The target was the ribosomal processing cysteine protease Prp from Bacillota.

Target sequence: MISVNVTFIDQKIQQIEISGHANFDRHGKDIVCAGVSAIVYGSINAIDQVKKNQIEFKIKEGYTFIKVKKDSSNLQLLLKMMLVQLQTLEETYGQFIKINQLMEV

Starting nanobody, numbered sequentially like the target: QVQLQESGGGLVQAGGSLRLSCAASGTLDNILSTGWYRQAPGKEREFVAAILVLDSTVYADSVKGRFTISRDNAKNTVYLQMNSLKPEDTAVYYCAVGLVDDDDDELDLYWGQGTQVTVSS

Predicted complex (target, then binder):
Amino acid sequence: MISVNVTFIDQKIQQIEISGHANFDRHGKDIVCAGVSAIVYGSINAIDQVKKNQIEFKIKEGYTFIKVKKDSSNLQLLLKMMLVQLQTLEETYGQFIKINQLMEV
Amino acid sequence: QVQLQESGGGLVQAGGSLRLSCAASGTLDNILSTGWYRQAPGKEREFVAAILVLDSTVYADSVKGRFTISRDNAKNTVYLQMNSLKPEDTAVYYCAVGLVDDDDDELDLYWGQGTQVTVSS
């Protein structure tokens, strides 16, 4: 199962951590894993094209980490778009991907 | 510009209930999230509850199971249902919204004026 852990500070997205494997199908044919990868890479690329140096990130097999470095209203909107796309996968494939949201106080 | 109007505060006996409202008007297309905070005299403002960008609800530990946040999109209003009230819940309650604005470098919450909740023993 893929876990998407979203951390909020002051009602704003601060961090997104994605880990695990969907195990929906075998490697190379897993549409859930492919969907998550497309959303993650597409979103990071879009964020970088809008304005550089807004996030720090780390991507490796079965793991993605995104942390807000220089926040803005536009960055929050782009991160919301990323999360809405992941939520769309969760609605269809909820046995293989789960989104968790935590507010740090 | 967005305008926030809190209402529903008042005096209630311990164990009682109140329902706070945060009605939003004006330019509403830019609201990402709505939260409730409270401040007792001589204390720092503290988080109570929020509806976040994916419509998930989060609560401070001190209010879990007693308070419920909800939204009525037709009225552009967010509610805080407060049950099993305790004297420790006495505070000014503030509604705050997260906005998208035109200034890429600005990241401010917009705050209401507050509504007083007093819980007597």

All structures and binding outcomes here were computational predictions, and none had experimental support.

Trial 1 tested G98->R in the binder's CDR3, and the predicted verdict was strongly destabilizing for binding. The glycine had only grazed target Q11, and with arginine the complex could not be modelled with confidence. A long, charged side chain probably found no suitable space there in the loop as it stood. The starting design remained the incumbent, the best design so far.

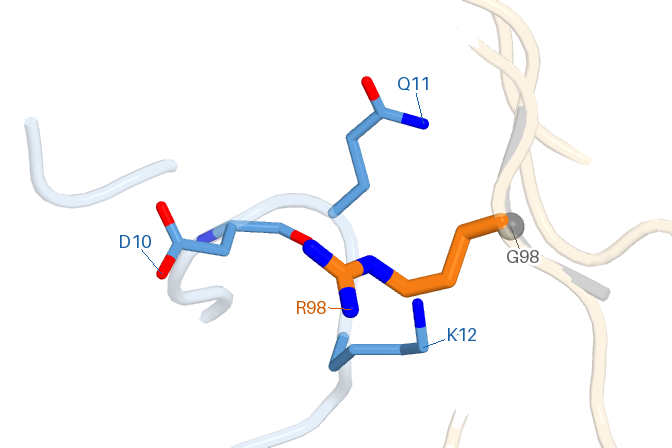
G98->R laid onto the earlier pose near target D10, Q11 and K12, with the old side chain gray, the new one orange and target residues blue. Here and below, any dashes link polar atoms that lie close in one sampled model; some don't hold up in repeat predictions, and the text doesn't count them.

Trial 2 combined T34->D + G98->D, in CDR1 and CDR3, and was predicted to make the nanobody bind much worse. Both original residues had lain at the edge of contact with target Q11, and the variant had no reliable pose. Negative charges so near target D10 may have been unwelcome, but the blame could not be assigned to either mutation.

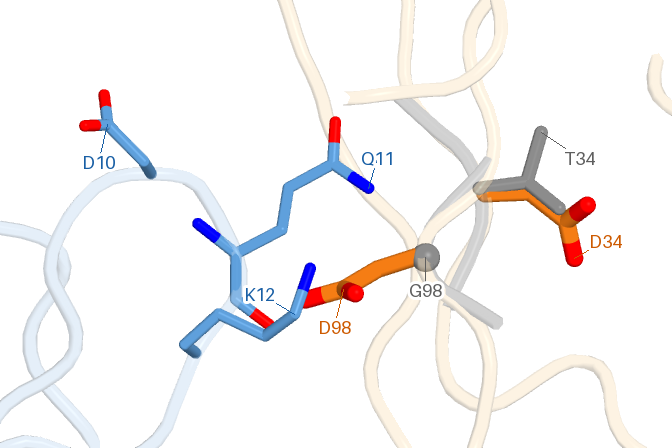
T34->D + G98->D laid onto the earlier pose beside target D10, Q11 and K12.

In trial 3, D103->G in CDR3 seemed, in the model, to favor complex formation relative to the incumbent. The aspartate had made no persistent target contact, and the glycine just brushed target S73. So little contact did not explain the gain, though glycine may have let this acidic loop bend more easily. D103->G was carried forward.

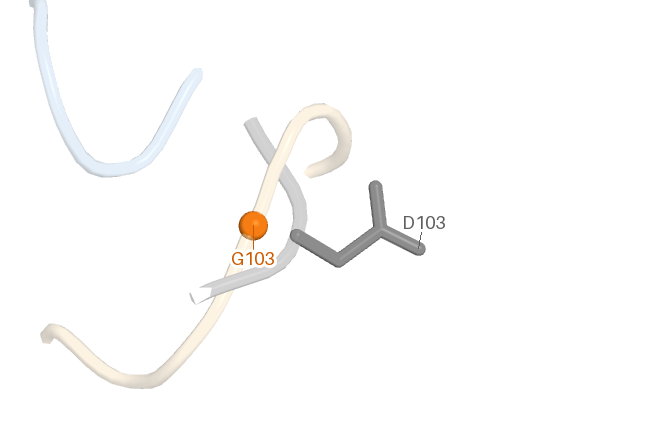
D103->G, with no target residue close enough to be drawn.

Trial 4 introduced G35->E in CDR1, which was computed to be severely destabilizing for binding. In the starting design this glycine's backbone had hydrogen-bonded to target Q11, and in the incumbent it still lay close by. Glutamate left no credible bound pose, probably because its side chain needed space that Q11 occupied.

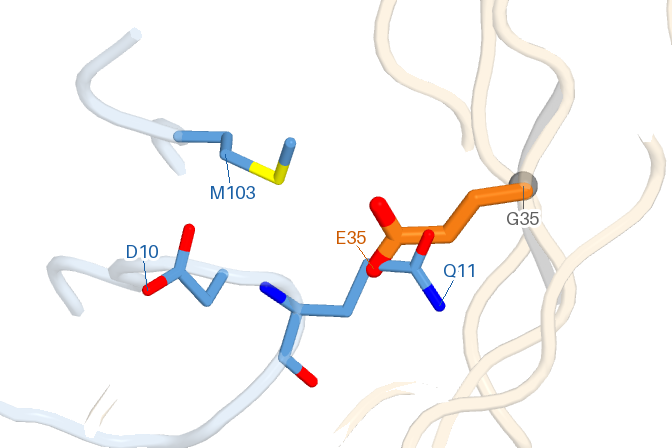
G35->E laid onto the earlier pose near target D10, Q11 and M103.

Trial 5, L107->N in CDR3, was predicted to leave the nanobody binding about as well as before. The leucine had hydrogen-bonded to target K12 through its backbone, whereas asparagine rested against K12 and D71 and hydrogen-bonded to D71. Elsewhere, binder L32 gained contact with target K12 and K80, while binder D101 lost its hydrogen bond to target S73. The exchanges apparently balanced, and the incumbent stayed.

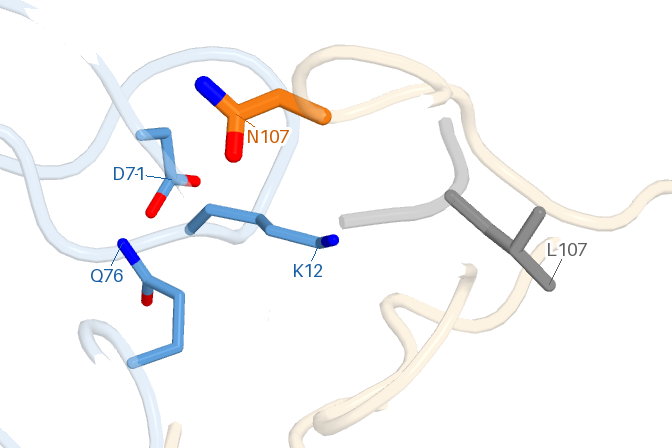
L107->N near target K12, D71 and Q76, with the old binder laid onto the new pose.

In trial 6, S56->L in CDR2 appeared to disfavor formation of the modelled complex. Serine had scarcely reached target Q101. Leucine lay against it, and binder T57 gained a backbone hydrogen bond to it, but binder L54 lost its own contact with that glutamine. The bulkier residue may have displaced a more useful neighbor, so a new contact was no guarantee of improvement.

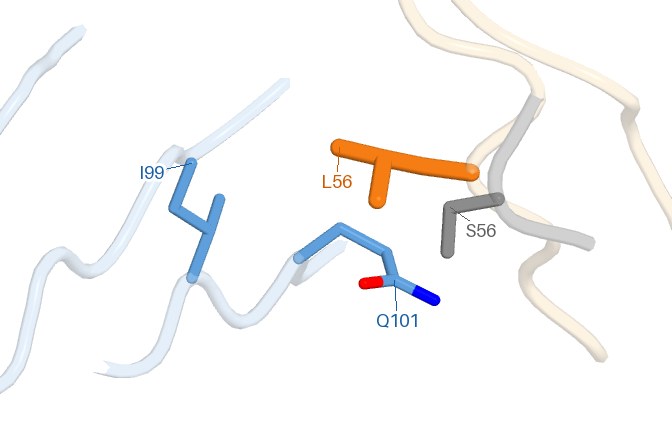
S56->L beside target I99 and Q101.

Trial 7 tested S33->H in CDR1, and the predicted effect on binding was strongly destabilizing. The serine had hydrogen-bonded to both the backbone and the side chain of target Q11, while the histidine variant could not be placed with confidence. Histidine can form hydrogen bonds too, but its ring was probably too large to reproduce the geometry of a small hydroxyl.

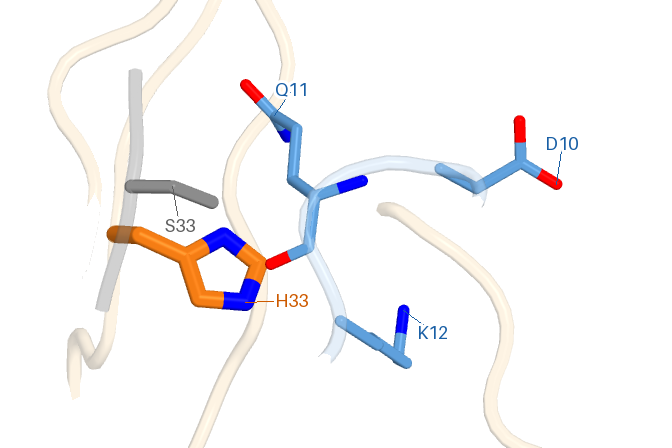
S33->H beside target D10, Q11 and K12.

Trial 8, G35->H, was expected from the calculation to make the nanobody bind far worse. The glycine's light contact with target Q11 again gave way to an uncertain pose. Since an acidic chain and an aromatic ring had fared alike here, size was a likelier cause than charge.

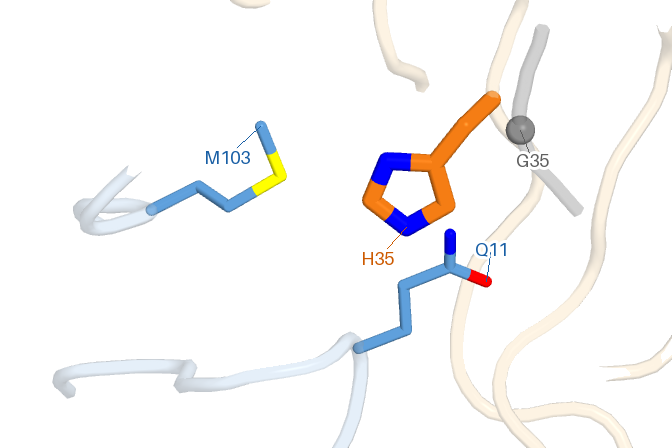
G35->H near target Q11 and M103.

In trial 9, D104->V in CDR3 seemed to disfavor complex formation in the prediction. Aspartate had skimmed target D71 and S72, and valine extended that faint contact to S73 and N74 without settling against any of them. Binder D101 also lost its hydrogen bond to target S73, although the same loss had been tolerated in trial 5. A branched hydrophobic residue may simply have suited this polar surface poorly.

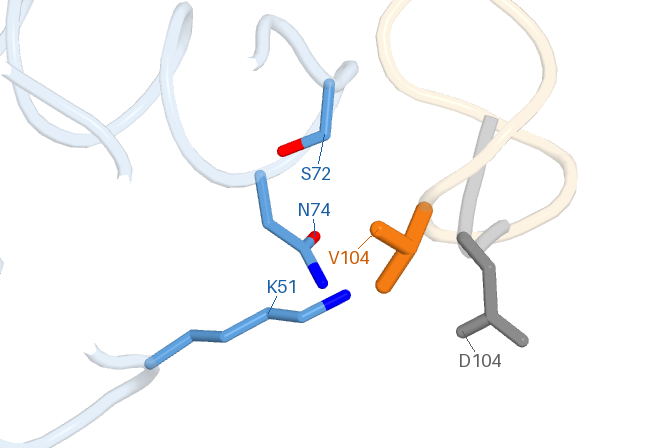
D104->V near target K51, S72 and N74.

Trial 10 made D108->Y in CDR3, a variant computed to be heavily destabilizing for binding. The aspartate had made only marginal contact with target K12, and tyrosine yielded no dependable pose. That contact hardly explained so large an effect. A lost attraction to the lysine, or a change in loop shape, might have contributed.

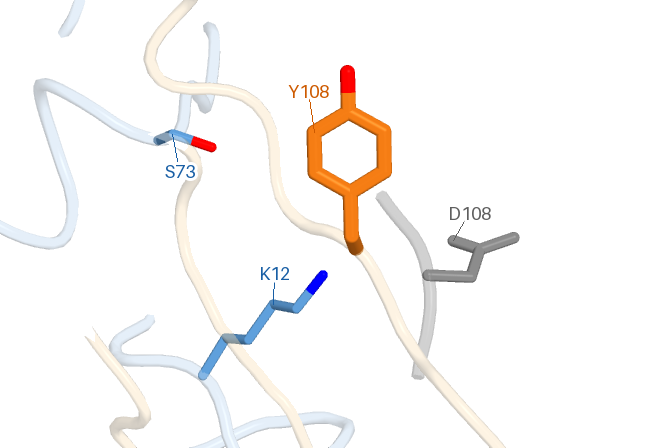
D108->Y laid onto the earlier pose near target K12 and S73.

Trial 11 returned to G98->R, now with G103 in the binder, and it was again predicted to make binding much worse. The glycine had still lain lightly against target Q11, and arginine still left the pose unresolved. The earlier change in CDR3 had evidently done nothing to accommodate it.

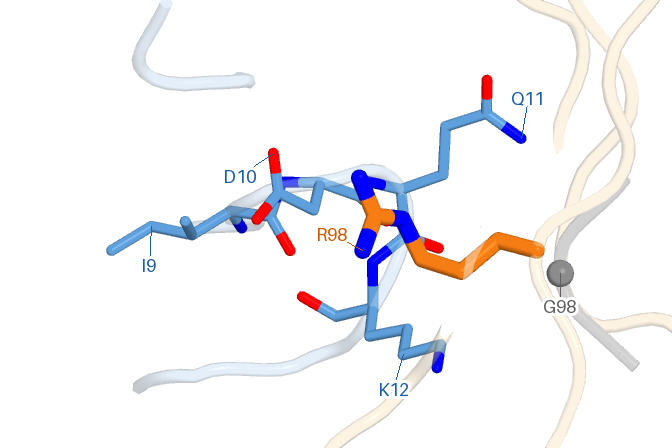
G98->R laid onto the earlier pose beside target I9, D10, Q11 and K12.

In trial 12, G98->L appeared to disfavor the computed complex strongly relative to the incumbent. Replacing the glycine beside target Q11 with an uncharged residue also produced no trustworthy pose. Charge alone therefore could not account for the results at this position. With the rest of CDR3 as it then was, room for a side chain seemed to be lacking.

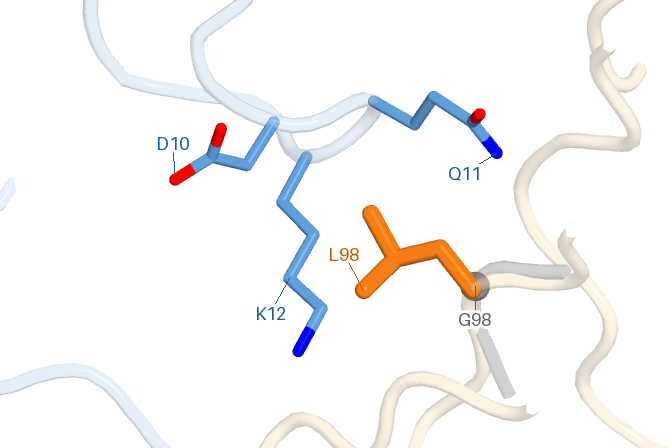
G98->L laid onto the earlier pose beside target D10, Q11 and K12.

Trial 13 tested D101->G in CDR3, and the predicted verdict was stabilizing for binding. The aspartate had used its side chain to hydrogen-bond to target S73, whereas glycine engaged both the backbone and the side chain of S73 through its own backbone. Binder L99 gained a backbone hydrogen bond to S73 as well, binder I31 gained one to target K80, and binder L52 met target Q101. Removing the side chain probably let the loop lie closer to the target. D101->G joined D103->G in the incumbent.

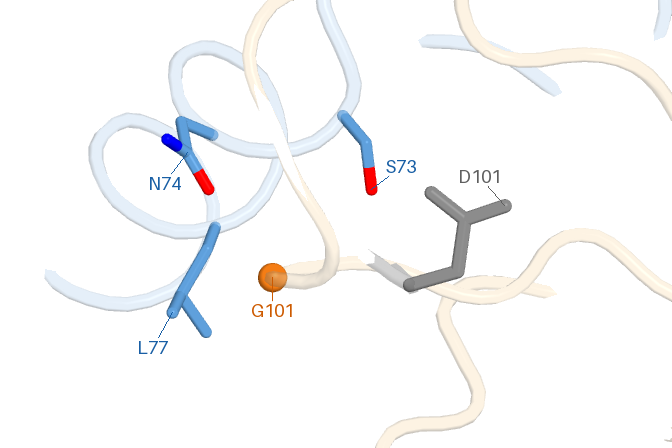
D101->G near target S73, N74 and L77, with the old binder laid onto the new pose.

Trial 14, L107->P, was predicted to make the nanobody bind worse. Leucine had contacted target K12, S73 and Q76 and held a backbone hydrogen bond to K12, while proline lay against D71 and S72 instead. Binder G103 gained a backbone hydrogen bond to target S73, but CDR1 suffered: I31 lost its bond to target K80, and L32 and S33 lost packing against target Q76 and Q11, respectively. In this setting, the rigid proline seemed to shift the binder at CDR1's expense.

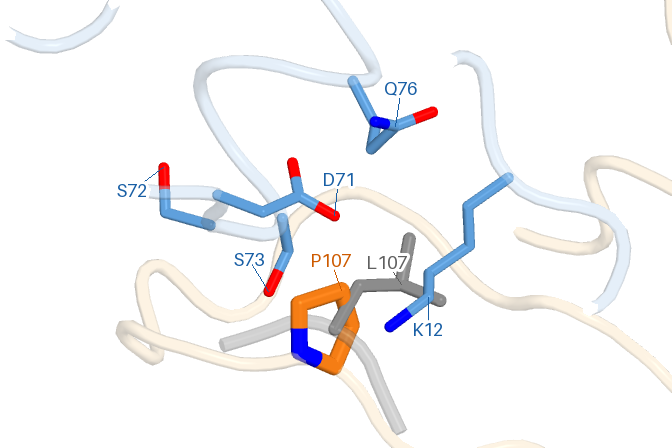
L107->P among target K12, D71, S72, S73 and Q76.

In trial 15, V58->D in CDR2 seemed to disfavor formation of the predicted complex. Valine had sat loosely beside target Q101, L102 and M103. Aspartate lay against M103 and hydrogen-bonded to its backbone, and binder G103 gained a backbone bond to target S73. However, binder I31 lost its backbone bond to target K80, and binder L99 and G101 each gave up backbone bonding to S73. The local gain apparently came at the price of a poorer fit elsewhere.

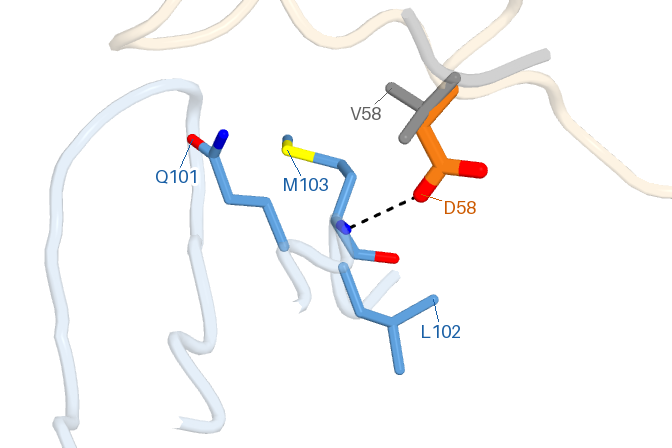
V58->D beside target Q101, L102 and M103.

Trial 16 combined G98->L + L107->P, and the pair was computed to be stabilizing for binding. Where glycine had only grazed target Q11, leucine now packed against Q11 and K12. Proline preserved the backbone hydrogen bond to K12 and lay against K12, D71 and S72. In CDR2, L52 reached target Q11, L54 gained a backbone hydrogen bond to target Q87, and S56 hydrogen-bonded to target Q101. CDR1 gave up some ground, losing the contacts of I31 with target K80, L32 with target Q76, and S33 with the backbone of target Q11.

Both mutations were carried forward, although each had been unfavorable alone. Comparison with trial 14 showed that L98 helped once P107 was present, perhaps because proline reshaped the loop to admit the leucine. G98->L alone had been tried only before D101->G, however, so G101 might also have helped to make room.

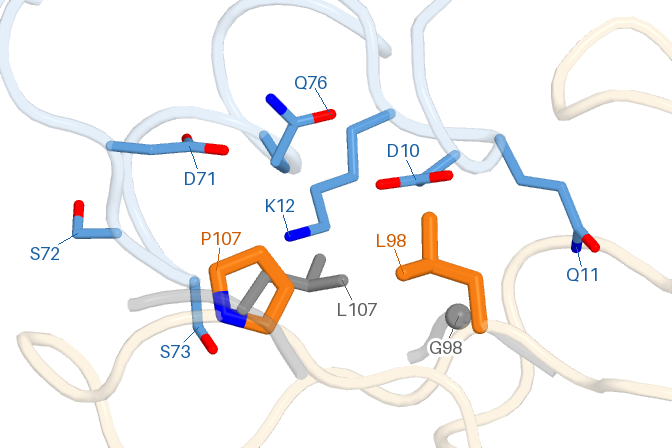
G98->L + L107->P near target D10, Q11, K12, D71, S72, S73 and Q76.

Trial 17, V58->A, was predicted to make the nanobody bind less well. In this incumbent valine had packed against target Q101, whereas alanine only brushed target M103. Binder L32, L54 and S56 gained contacts with target K80, I99 and Q101, respectively, but binder L52 left target Q11, V53 left target I13, and L54 lost its bond to target Q87. Together with the aspartate result, this suggested that a moderately sized hydrophobic residue at position 58 helped to seat CDR2.

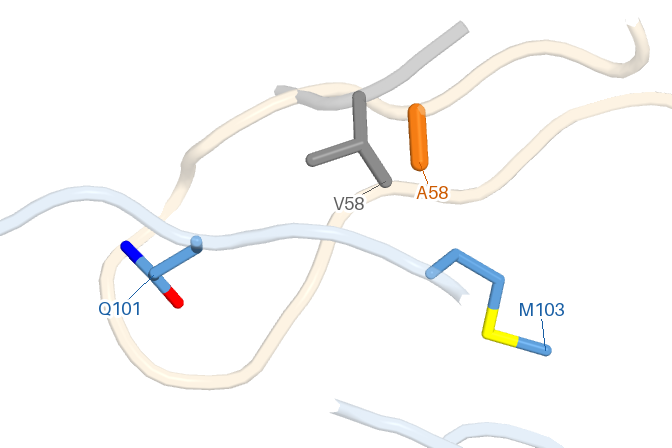
V58->A near target Q101 and M103.

In trial 18, L32->F + D104->E, in CDR1 and CDR3, appeared to disfavor the modelled complex sharply. Binder L32 had rested on target L77, and D104 had lain at the fringe of target K51, S72 and N74. No convincing pose emerged for the variant. Both substitutions kept the general chemistry while adding bulk, so crowding was plausible, but neither was tested alone.

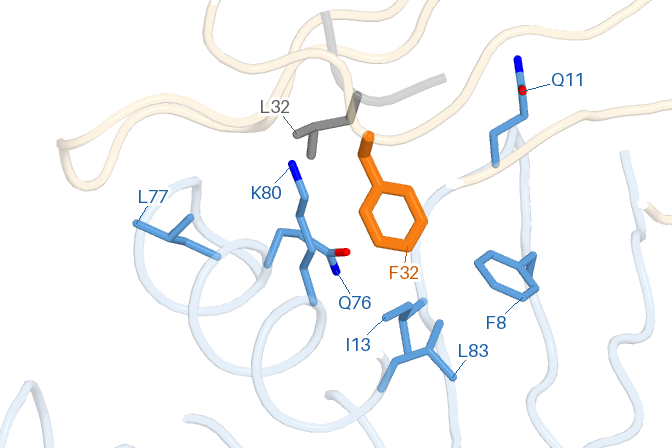
L32->F among target F8, Q11, I13, Q76, L77, K80 and L83.

Trial 19 tested the reversion G103->D, and the predicted verdict was neutral for binding. Glycine had formed backbone-to-backbone hydrogen bonds with target S73 and N74, whereas aspartate simply lay against N74, and binder L54 lost its bond to target Q87. These losses did not explain an unchanged outcome. The advantage of glycine in trial 3 seemed to have depended on the surrounding loop. The incumbent kept G103.

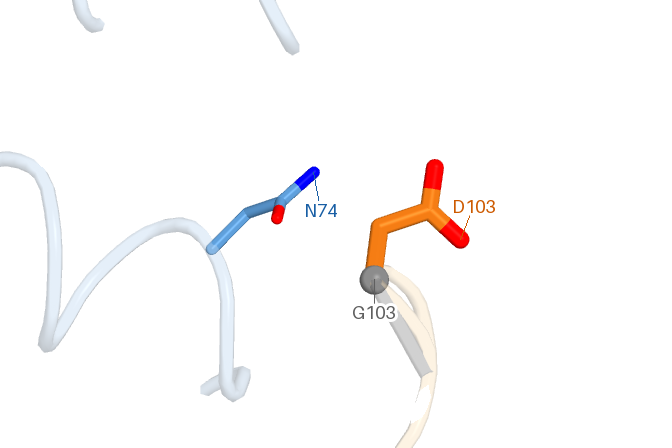
G103->D beside target N74.

The best design overall was the one from trial 16, carrying G98->L + D101->G + D103->G + L107->P, all in CDR3. It was predicted to bind far better than the starting nanobody, with a confidently modelled interface.

Final sequence: QVQLQESGGGLVQAGGSLRLSCAASGTLDNILSTGWYRQAPGKEREFVAAILVLDSTVYADSVKGRFTISRDNAKNTVYLQMNSLKPEDTAVYYCAVLLVGDGDDEPDLYWGQGTQVTVSS

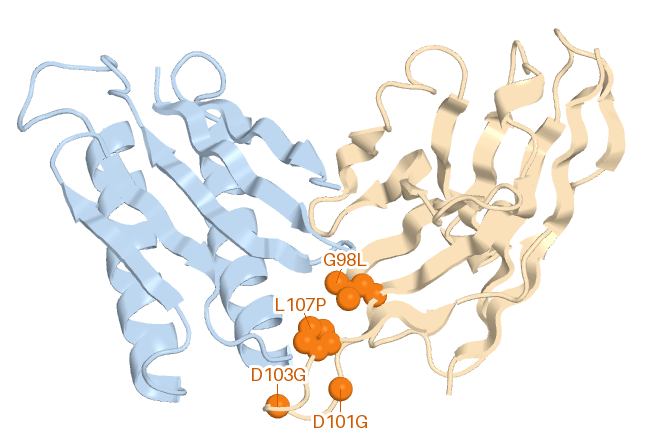
The whole final complex, with the target pale blue, the binder pale orange and the side chains that differ from the start shown as orange spheres.

The predictions favored a close fit around target Q11, with hydrogen bonds from binder S33, the G35 backbone and framework Y37, and packing from L52, L98 and L109. Position 33 was best left small and polar, and position 35 as glycine. Leucine at 98 and proline at 107, both against target K12, were favored only as a pair, while the charged residues tried at 98 fared badly.

At target S73 and N74, the models favored hydrogen bonding through the CDR3 backbone. Glycine suited binder position 101 and, less decisively, 103. This did not extend to removing every acidic residue, since valine at 104 and tyrosine at 108 were both disfavored.

Hydrophobic side chains carried much of the remaining predicted interface. Binder L52, V53 and L54 covered target F8, I13, L83 and V84, binder L32 met target L77, and framework F47 met target M103 and V105, though most of these were never varied. Beside target Q101, the predictions preferred a small polar serine at binder position 56 and valine at 58. They argued against added bulk at 33, 35 and 56, against shrinking or charging 58, and against accepting a new local contact without checking what the other loops had lost.